Substitutions in a minibinder against a bacterial NIL domain

The target is a bacterial NIL domain-containing protein. Its site consists of an exposed strand and a neighbouring loop and helix, with hydrophobic side chains lying between them.

Target sequence: MSATIRKLTMSFPQKLIREPILHNISMKFGVVFNISRANVNDEMGYLELSLEGTDEALDQAIKYLSERGVTITES

Starting minibinder, 91 residues: DNPPKKARVFPRFDKKNKALEILIIDDKGNEFEFNFHRGASLGMIDQILASFEQQGYADIAPPVEDKDGNIIITMTPKDTGETVIATLPKN

The two are predicted to dock like this:
């Protein structure tokens, strides 16, 4: 029931992600995200964002992202 | 339904870094910054901007690649309706 907000930095090889991972974590786990910064070049993508959801949903979303090669740092 | 969020969009191409910088500032002083360098894929740019669109500041058309390989980003702040076009040149 109660929502938690986690502030994250995500980095990943730009071409590794072939599916809409942000849309998928929202649809699969019911988390809400807010992007504040993005930086993308020919090799890497970098996002600063917050995720809002239950702790369980956020854990599942982070695991999903990690399994797809996203490096996550919690602020 | 809440009134539309107020924001202004400031695109700039940084020739030194070969990057399209898009700064968005809302009426509360929150800043949102997007830097797309040459080689950033259309799909990644689309995913990021489509996600940002859900935050309610602007309508953002799916980015398009023109015949020369430039990526065109079109953003329309919801409060003004005044479209801003930003271009990431191929080179």
């Amino acid at each position: 029931m109660s929502a938690t907000i986690r502030k994250l930095t995500m980095s990943f090889p730009q071409k590794l992600i072939r599916e809409p991972i942000l849309h998928n974590i929202s649809m699969k786990f019911g988390v809400v995200f807010n992007i504040s910064r993005a930086n993308v070049n020919d090799e890497m993508g970098y996002l600063e964002l917050s995720l809002e959801g239950t702790d369980e949903a956020l854990d599942q979303a982070i695991k999903y992202l990690s399994e797809r090669g996203v490096t996550i740092t919690e602020s | 339904d809440n009134p539309p969020k107020k924001a202004r969009v400031f695109p700039r191409f940084d020739k030194k870094n070969k990057a399209l910088e898009i700064l968005i500032i809302d009426d509360k002083g929150n800043e949102f910054e997007f830097n797309f360098h040459r080689g950033a894929s259309l799909g990644m740019i689309d995913q990021i901007l489509a996600s940002f669109e859900q935050q309610g500041y602007a309508d953002i058309a799916p980015p398009v690649e023109d015949k020369d390989g430039n990526i065109i980003i079109t953003m329309t702040p919801k409060d003004t309706g005044e479209t801003v076009i930003a271009t990431l040149p191929k080179n």

The binder's third strand pairs with the backbone of target Ser36, Ala38 and Val40, while its first helix lies against target Phe12, Ile17, Leu22 and Leu47. All structures and binding outcomes here are computer predictions, not measurements. Each candidate is made from, and compared with, the best design so far.

1. Hypothetically, would F32T/Q47K make binding worse or better? Binder Phe32 grazes target Ile35 and Ser36, and binder Gln47 hydrogen-bonds to the backbone of target Ile21 and Leu22. Predicted binding is about the same, so the starting design stays. The threonine rests against target Ser36, and the lysine shifts to target Ile17, Arg18 and Glu19, perhaps compensating for the lost bonds.

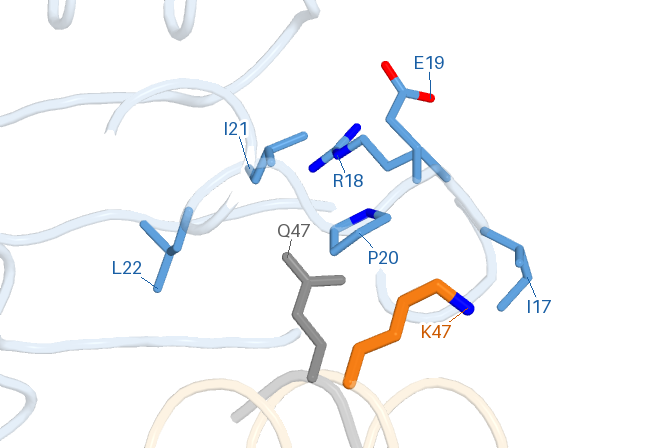
Q47K beside target residues Ile17 to Leu22, with the old side chain gray, the new one orange and the target blue. Only one of the repeated predictions is pictured each time, with dashes for its possible hydrogen bonds; the text follows the consensus of the predictions, so the two can differ.

2. Might F34L/S51Y make this a weaker binder? Binder Phe34 contacts target Ile35 and Ala38, and binder Ser51 meets target Leu22 and Phe33. Yes, it is predicted to be weaker. The tyrosine hydrogen-bonds to target Asn34 and Ile35, but binder Gln55 loses its contacts there. The smaller leucine hardly reaches target Ala38, which may leave the strand underpacked.

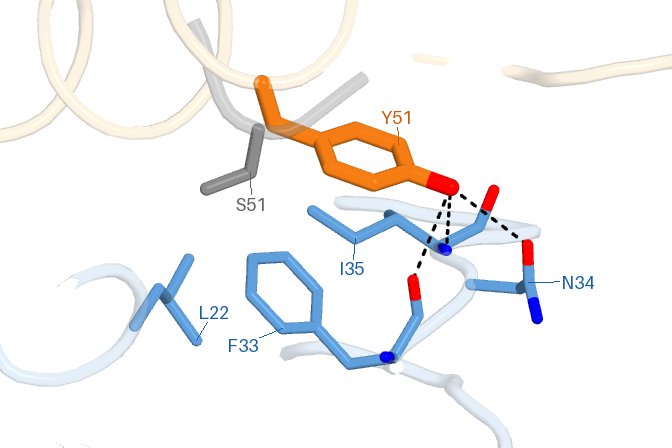
S51Y with target Leu22, Phe33, Asn34 and Ile35.

3. Does F32A/A40R leave affinity intact? Binder Phe32 has only glancing contacts, while binder Ala40, in a loop, sits against target Val40. No, predicted affinity drops sharply, and the candidate cannot be placed reliably. Arginine may be too large for that loop position, though the lost ring could also matter.

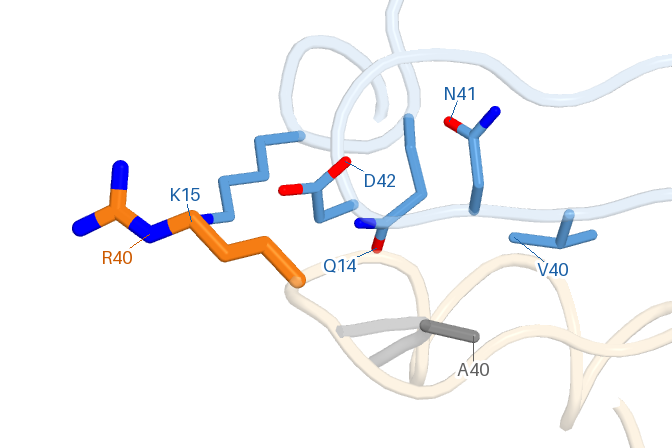
A40R laid onto the earlier pose, near target Gln14, Lys15, Val40, Asn41 and Asp42.

4. What does Q47R/F52M do to binding? Binder Gln47 bonds to the target backbone at Ile21 and Leu22, and binder Phe52 brushes target Ile35. It greatly weakens predicted binding. The arginine only skims target His23 and Ile35, and the methionine makes no lasting contact. Unlike the earlier lysine, arginine finds little to replace the glutamine's bonds, and removing Phe52 may also unsettle the binder's helix.

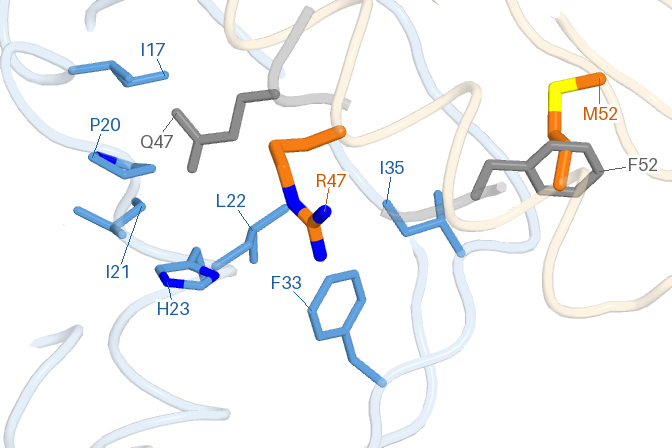
Q47R/F52M with target residues including Ile21, Leu22, His23 and Ile35.

5. Does F34L/S51D leave binding unchanged? Binder Phe34 covers target Ile35 and Ala38, and binder Ser51 lies by target Leu22 and Phe33. No, computed binding goes down. The aspartate gains a hydrogen bond to the target Ile35 backbone as binder Gln55 loses one. The leucine again makes scant contact, making it a plausible shared cause.

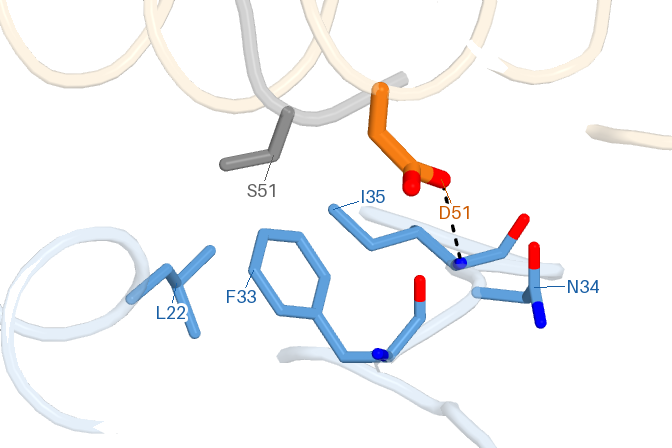
S51D with target Leu22, Phe33, Asn34 and Ile35.

6. How does N35L/F36L affect binding? Binder Asn35 pairs with the backbone of target Ala38 and Val40, and binder Phe36 leans on target Val40. It severely impairs modelled binding. Binder Leu35 keeps the pairing, which uses main-chain atoms, but Leu36 scarcely meets target Val40. The missing ring is the likelier cause.

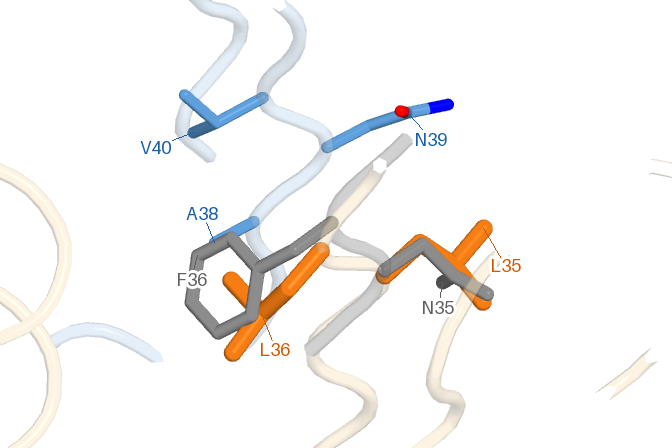
N35L/F36L with target Ala38, Asn39 and Val40.

7. Would F34L/Q55Y make binding worse or better? Binder Phe34 contacts target Ile35 and Ala38, while binder Gln55 touches target Asn34 and hydrogen-bonds to the Ile35 backbone. Much worse, by prediction. The tyrosine lies against target Phe33 and Asn34 without that bond, a loss that probably compounds the leucine's poor packing.

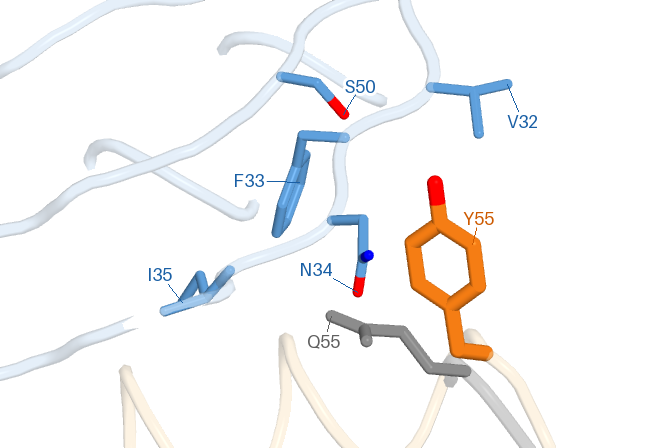
Q55Y with target Val32, Phe33, Asn34, Ile35 and Ser50.

8. Can we expect a weaker binder from A40N/F52Y? Binder Ala40 adjoins target Val40, and binder Phe52 only just reaches target Ile35. Yes, it is predicted to be far weaker, with no dependable bound arrangement. Both substitutions add bulk and polarity beside hydrophobic target residues, so either could be responsible.

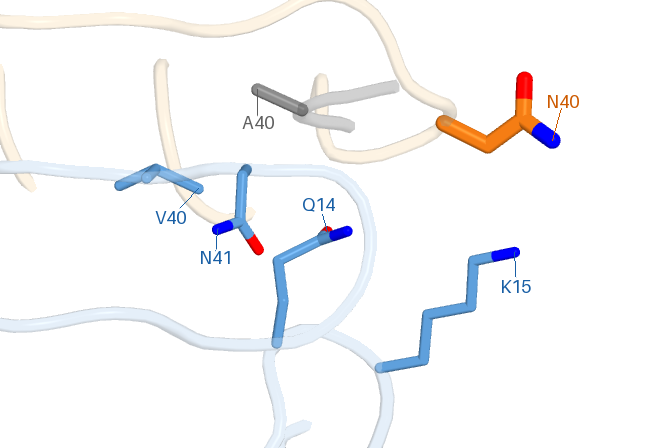
A40N laid onto the earlier pose, near target Gln14, Lys15, Val40 and Asn41.

9. Is affinity intact after F32L/F34L? Binder Phe32 grazes target Ile35 and Ser36, and binder Phe34 rests on target Ile35 and Ala38. No, predicted affinity drops. Binder Leu32 makes firmer contact than its predecessor, but Leu34 again falls short. Every candidate carrying F34L has fared worse, which implicates it without isolating it.

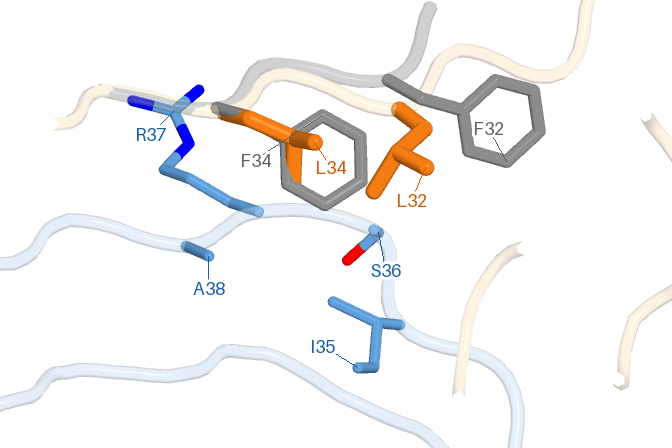
F32L/F34L with target Ile35, Ser36, Arg37 and Ala38.

10. What does P4V/R38V do to binding? Both binder residues are in loops, where Pro4 has no stable target contact and Arg38 brushes target Asp42. Nothing notable; predicted binding holds steady, and the starting design is retained. The valines engage the target no more than the originals, suggesting that these positions contribute little.

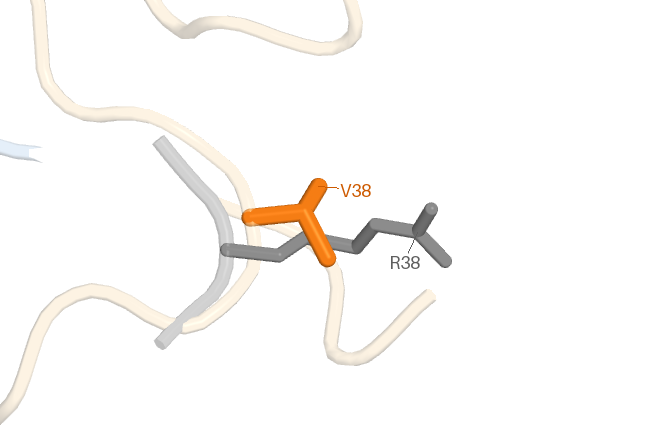
R38V, with no target residue close enough to be drawn.

11. Is binding unchanged by F36R/G39D? Binder Phe36 contacts target Val40, and the backbone of binder Gly39 hydrogen-bonds to target Gln14. No, predicted binding falls steeply, and no reliable complex emerges. Arginine puts a charge where a ring met a hydrophobic side chain, and aspartate may restrict a loop that relies on glycine's flexibility.

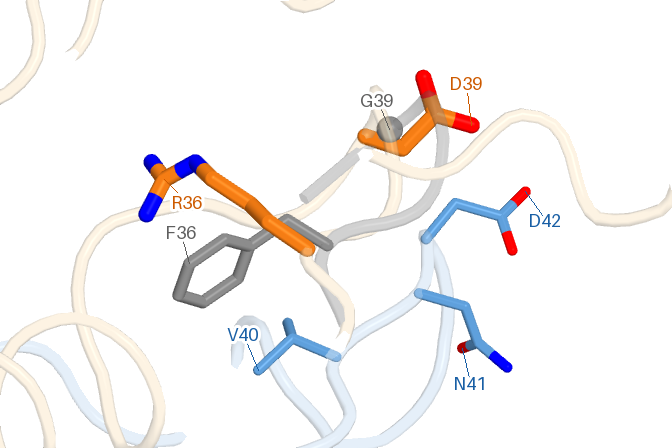
F36R/G39D laid onto the earlier pose, near target Val40, Asn41 and Asp42.

12. How does F36H/R38T affect binding? Binder Phe36 sits against target Val40, and binder Arg38 lightly meets target Asp42. It badly impairs computed binding, leaving the binder's placement uncertain. Since position 38 tolerated valine, suspicion falls on the histidine, whose ring is smaller and more polar than phenylalanine's.

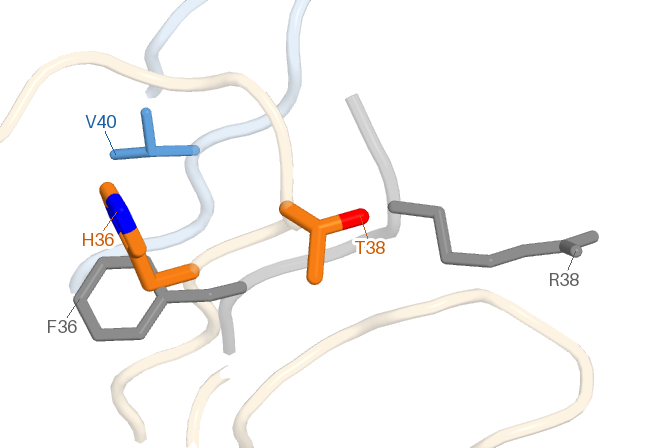
F36H/R38T with target Val40.

13. Hypothetically, would F32W/M44F make binding worse or better? Binder Phe32 skims target Ile35 and Ser36, and binder Met44, in the helix, contacts target Phe12, Ile17 and Val40. Better, by prediction, and this becomes the best design so far. The tryptophan hydrogen-bonds to target Asn34 and rests on Ser36. The phenylalanine keeps methionine's partners and adds target Leu22 and Leu47, apparently filling the hydrophobic patch more fully. Either substitution could supply the gain, which comes despite lost bonds to target Gln14.

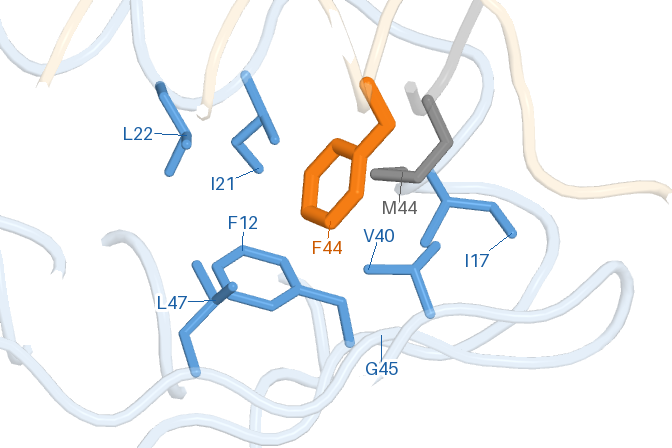
M44F among target residues including Phe12, Ile17, Leu22, Val40 and Leu47.

14. Might E33Q/A40L make this a weaker binder? Binder Glu33 pairs with the target strand and forms a salt bridge with target Arg37, while binder Ala40 touches target Val40 and Asn41. Yes, predicted binding is much weaker. The glutamine keeps the pairing but trades the salt bridge for a hydrogen bond. The leucine keeps alanine's partners, yet binder Phe36 loses target Val40, suggesting that the extra bulk displaces its neighbours.

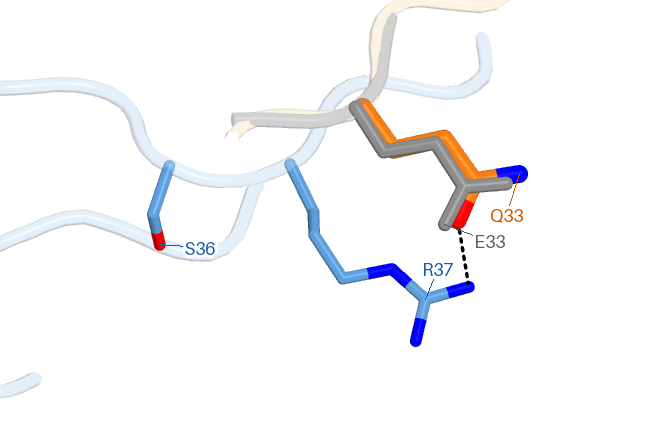
E33Q with target Ser36 and Arg37.

15. Does W32F/V64K leave affinity intact? Binder Trp32 hydrogen-bonds to target Asn34, and binder Val64 has no lasting target contact. No, modelled affinity drops. Phenylalanine lacks the ring NH for that bond, and binder Phe44 also loses target Leu22 and Leu47. This supports a role for tryptophan, although the lysine, also out of contact, could act through the binder's fold.

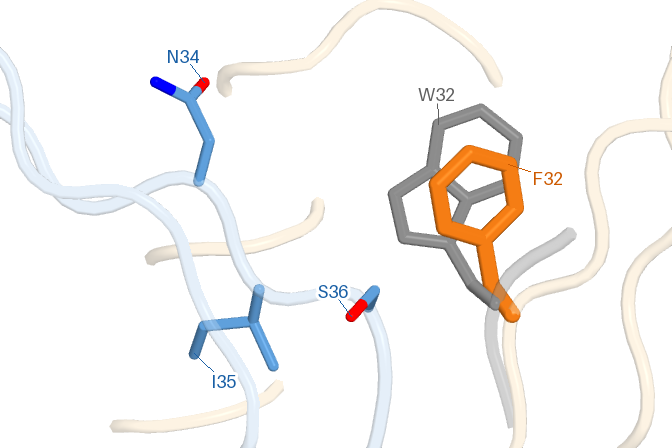
W32F with target Asn34, Ile35 and Ser36.

16. What does E33D/G43V do to binding? Binder Glu33 provides strand pairing and the salt bridge to target Arg37, while binder Gly43, in the helix, makes no stable contact. It strengthens predicted binding, and both substitutions are kept. The shorter aspartate retains the pairing without the salt bridge, which therefore seems dispensable. The valine reaches target Arg18 and Glu19, a plausible but unisolated source of the gain.

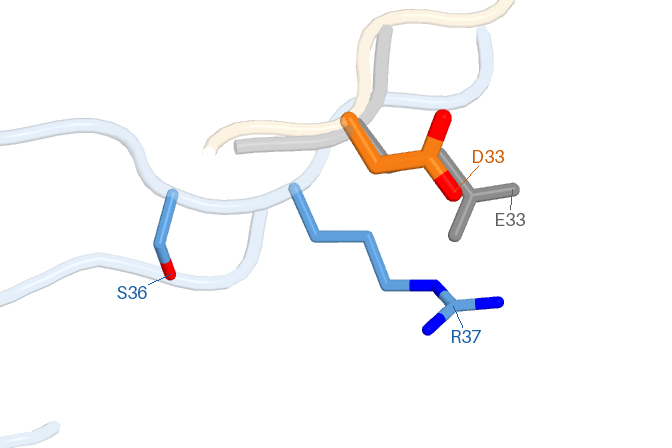
E33D with target Ser36 and Arg37.

The overall best design carries F32W/E33D/G43V/M44F. Its predicted binding is far better than the starting design's, and its interface is modelled with confidence.

Final sequence: DNPPKKARVFPRFDKKNKALEILIIDDKGNEWDFNFHRGASLVFIDQILASFEQQGYADIAPPVEDKDGNIIITMTPKDTGETVIATLPKN

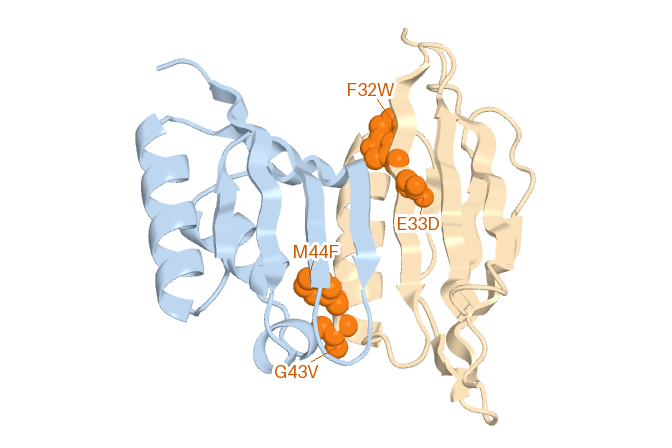
The final complex, with the target pale blue, the binder pale orange and the side chains that differ from the start as orange spheres.

The predictions favor a binder whose residues 33, 35 and 37 pair with the backbone of target Ser36, Ala38 and Val40. Along that binder strand, they favor tryptophan at 32 to bond with target Asn34, and phenylalanines at 34 and 36 to cover target Ile35 and Val40. In the binder's helix, they favor valine at 43 beside target Arg18 and Glu19, and phenylalanine at 44 in the hydrophobic patch, next to Ile48. The best design also keeps Gln47 and Ser51, whose polar groups bond to the target backbone, and Gln55 against target Asn34.

The predictions discourage smaller or more polar replacements for binder Phe34 and Phe36, anything larger than alanine at 40 and, less clearly, changes to Phe52. Because substitutions always come in pairs here, each single-position preference remains an inference.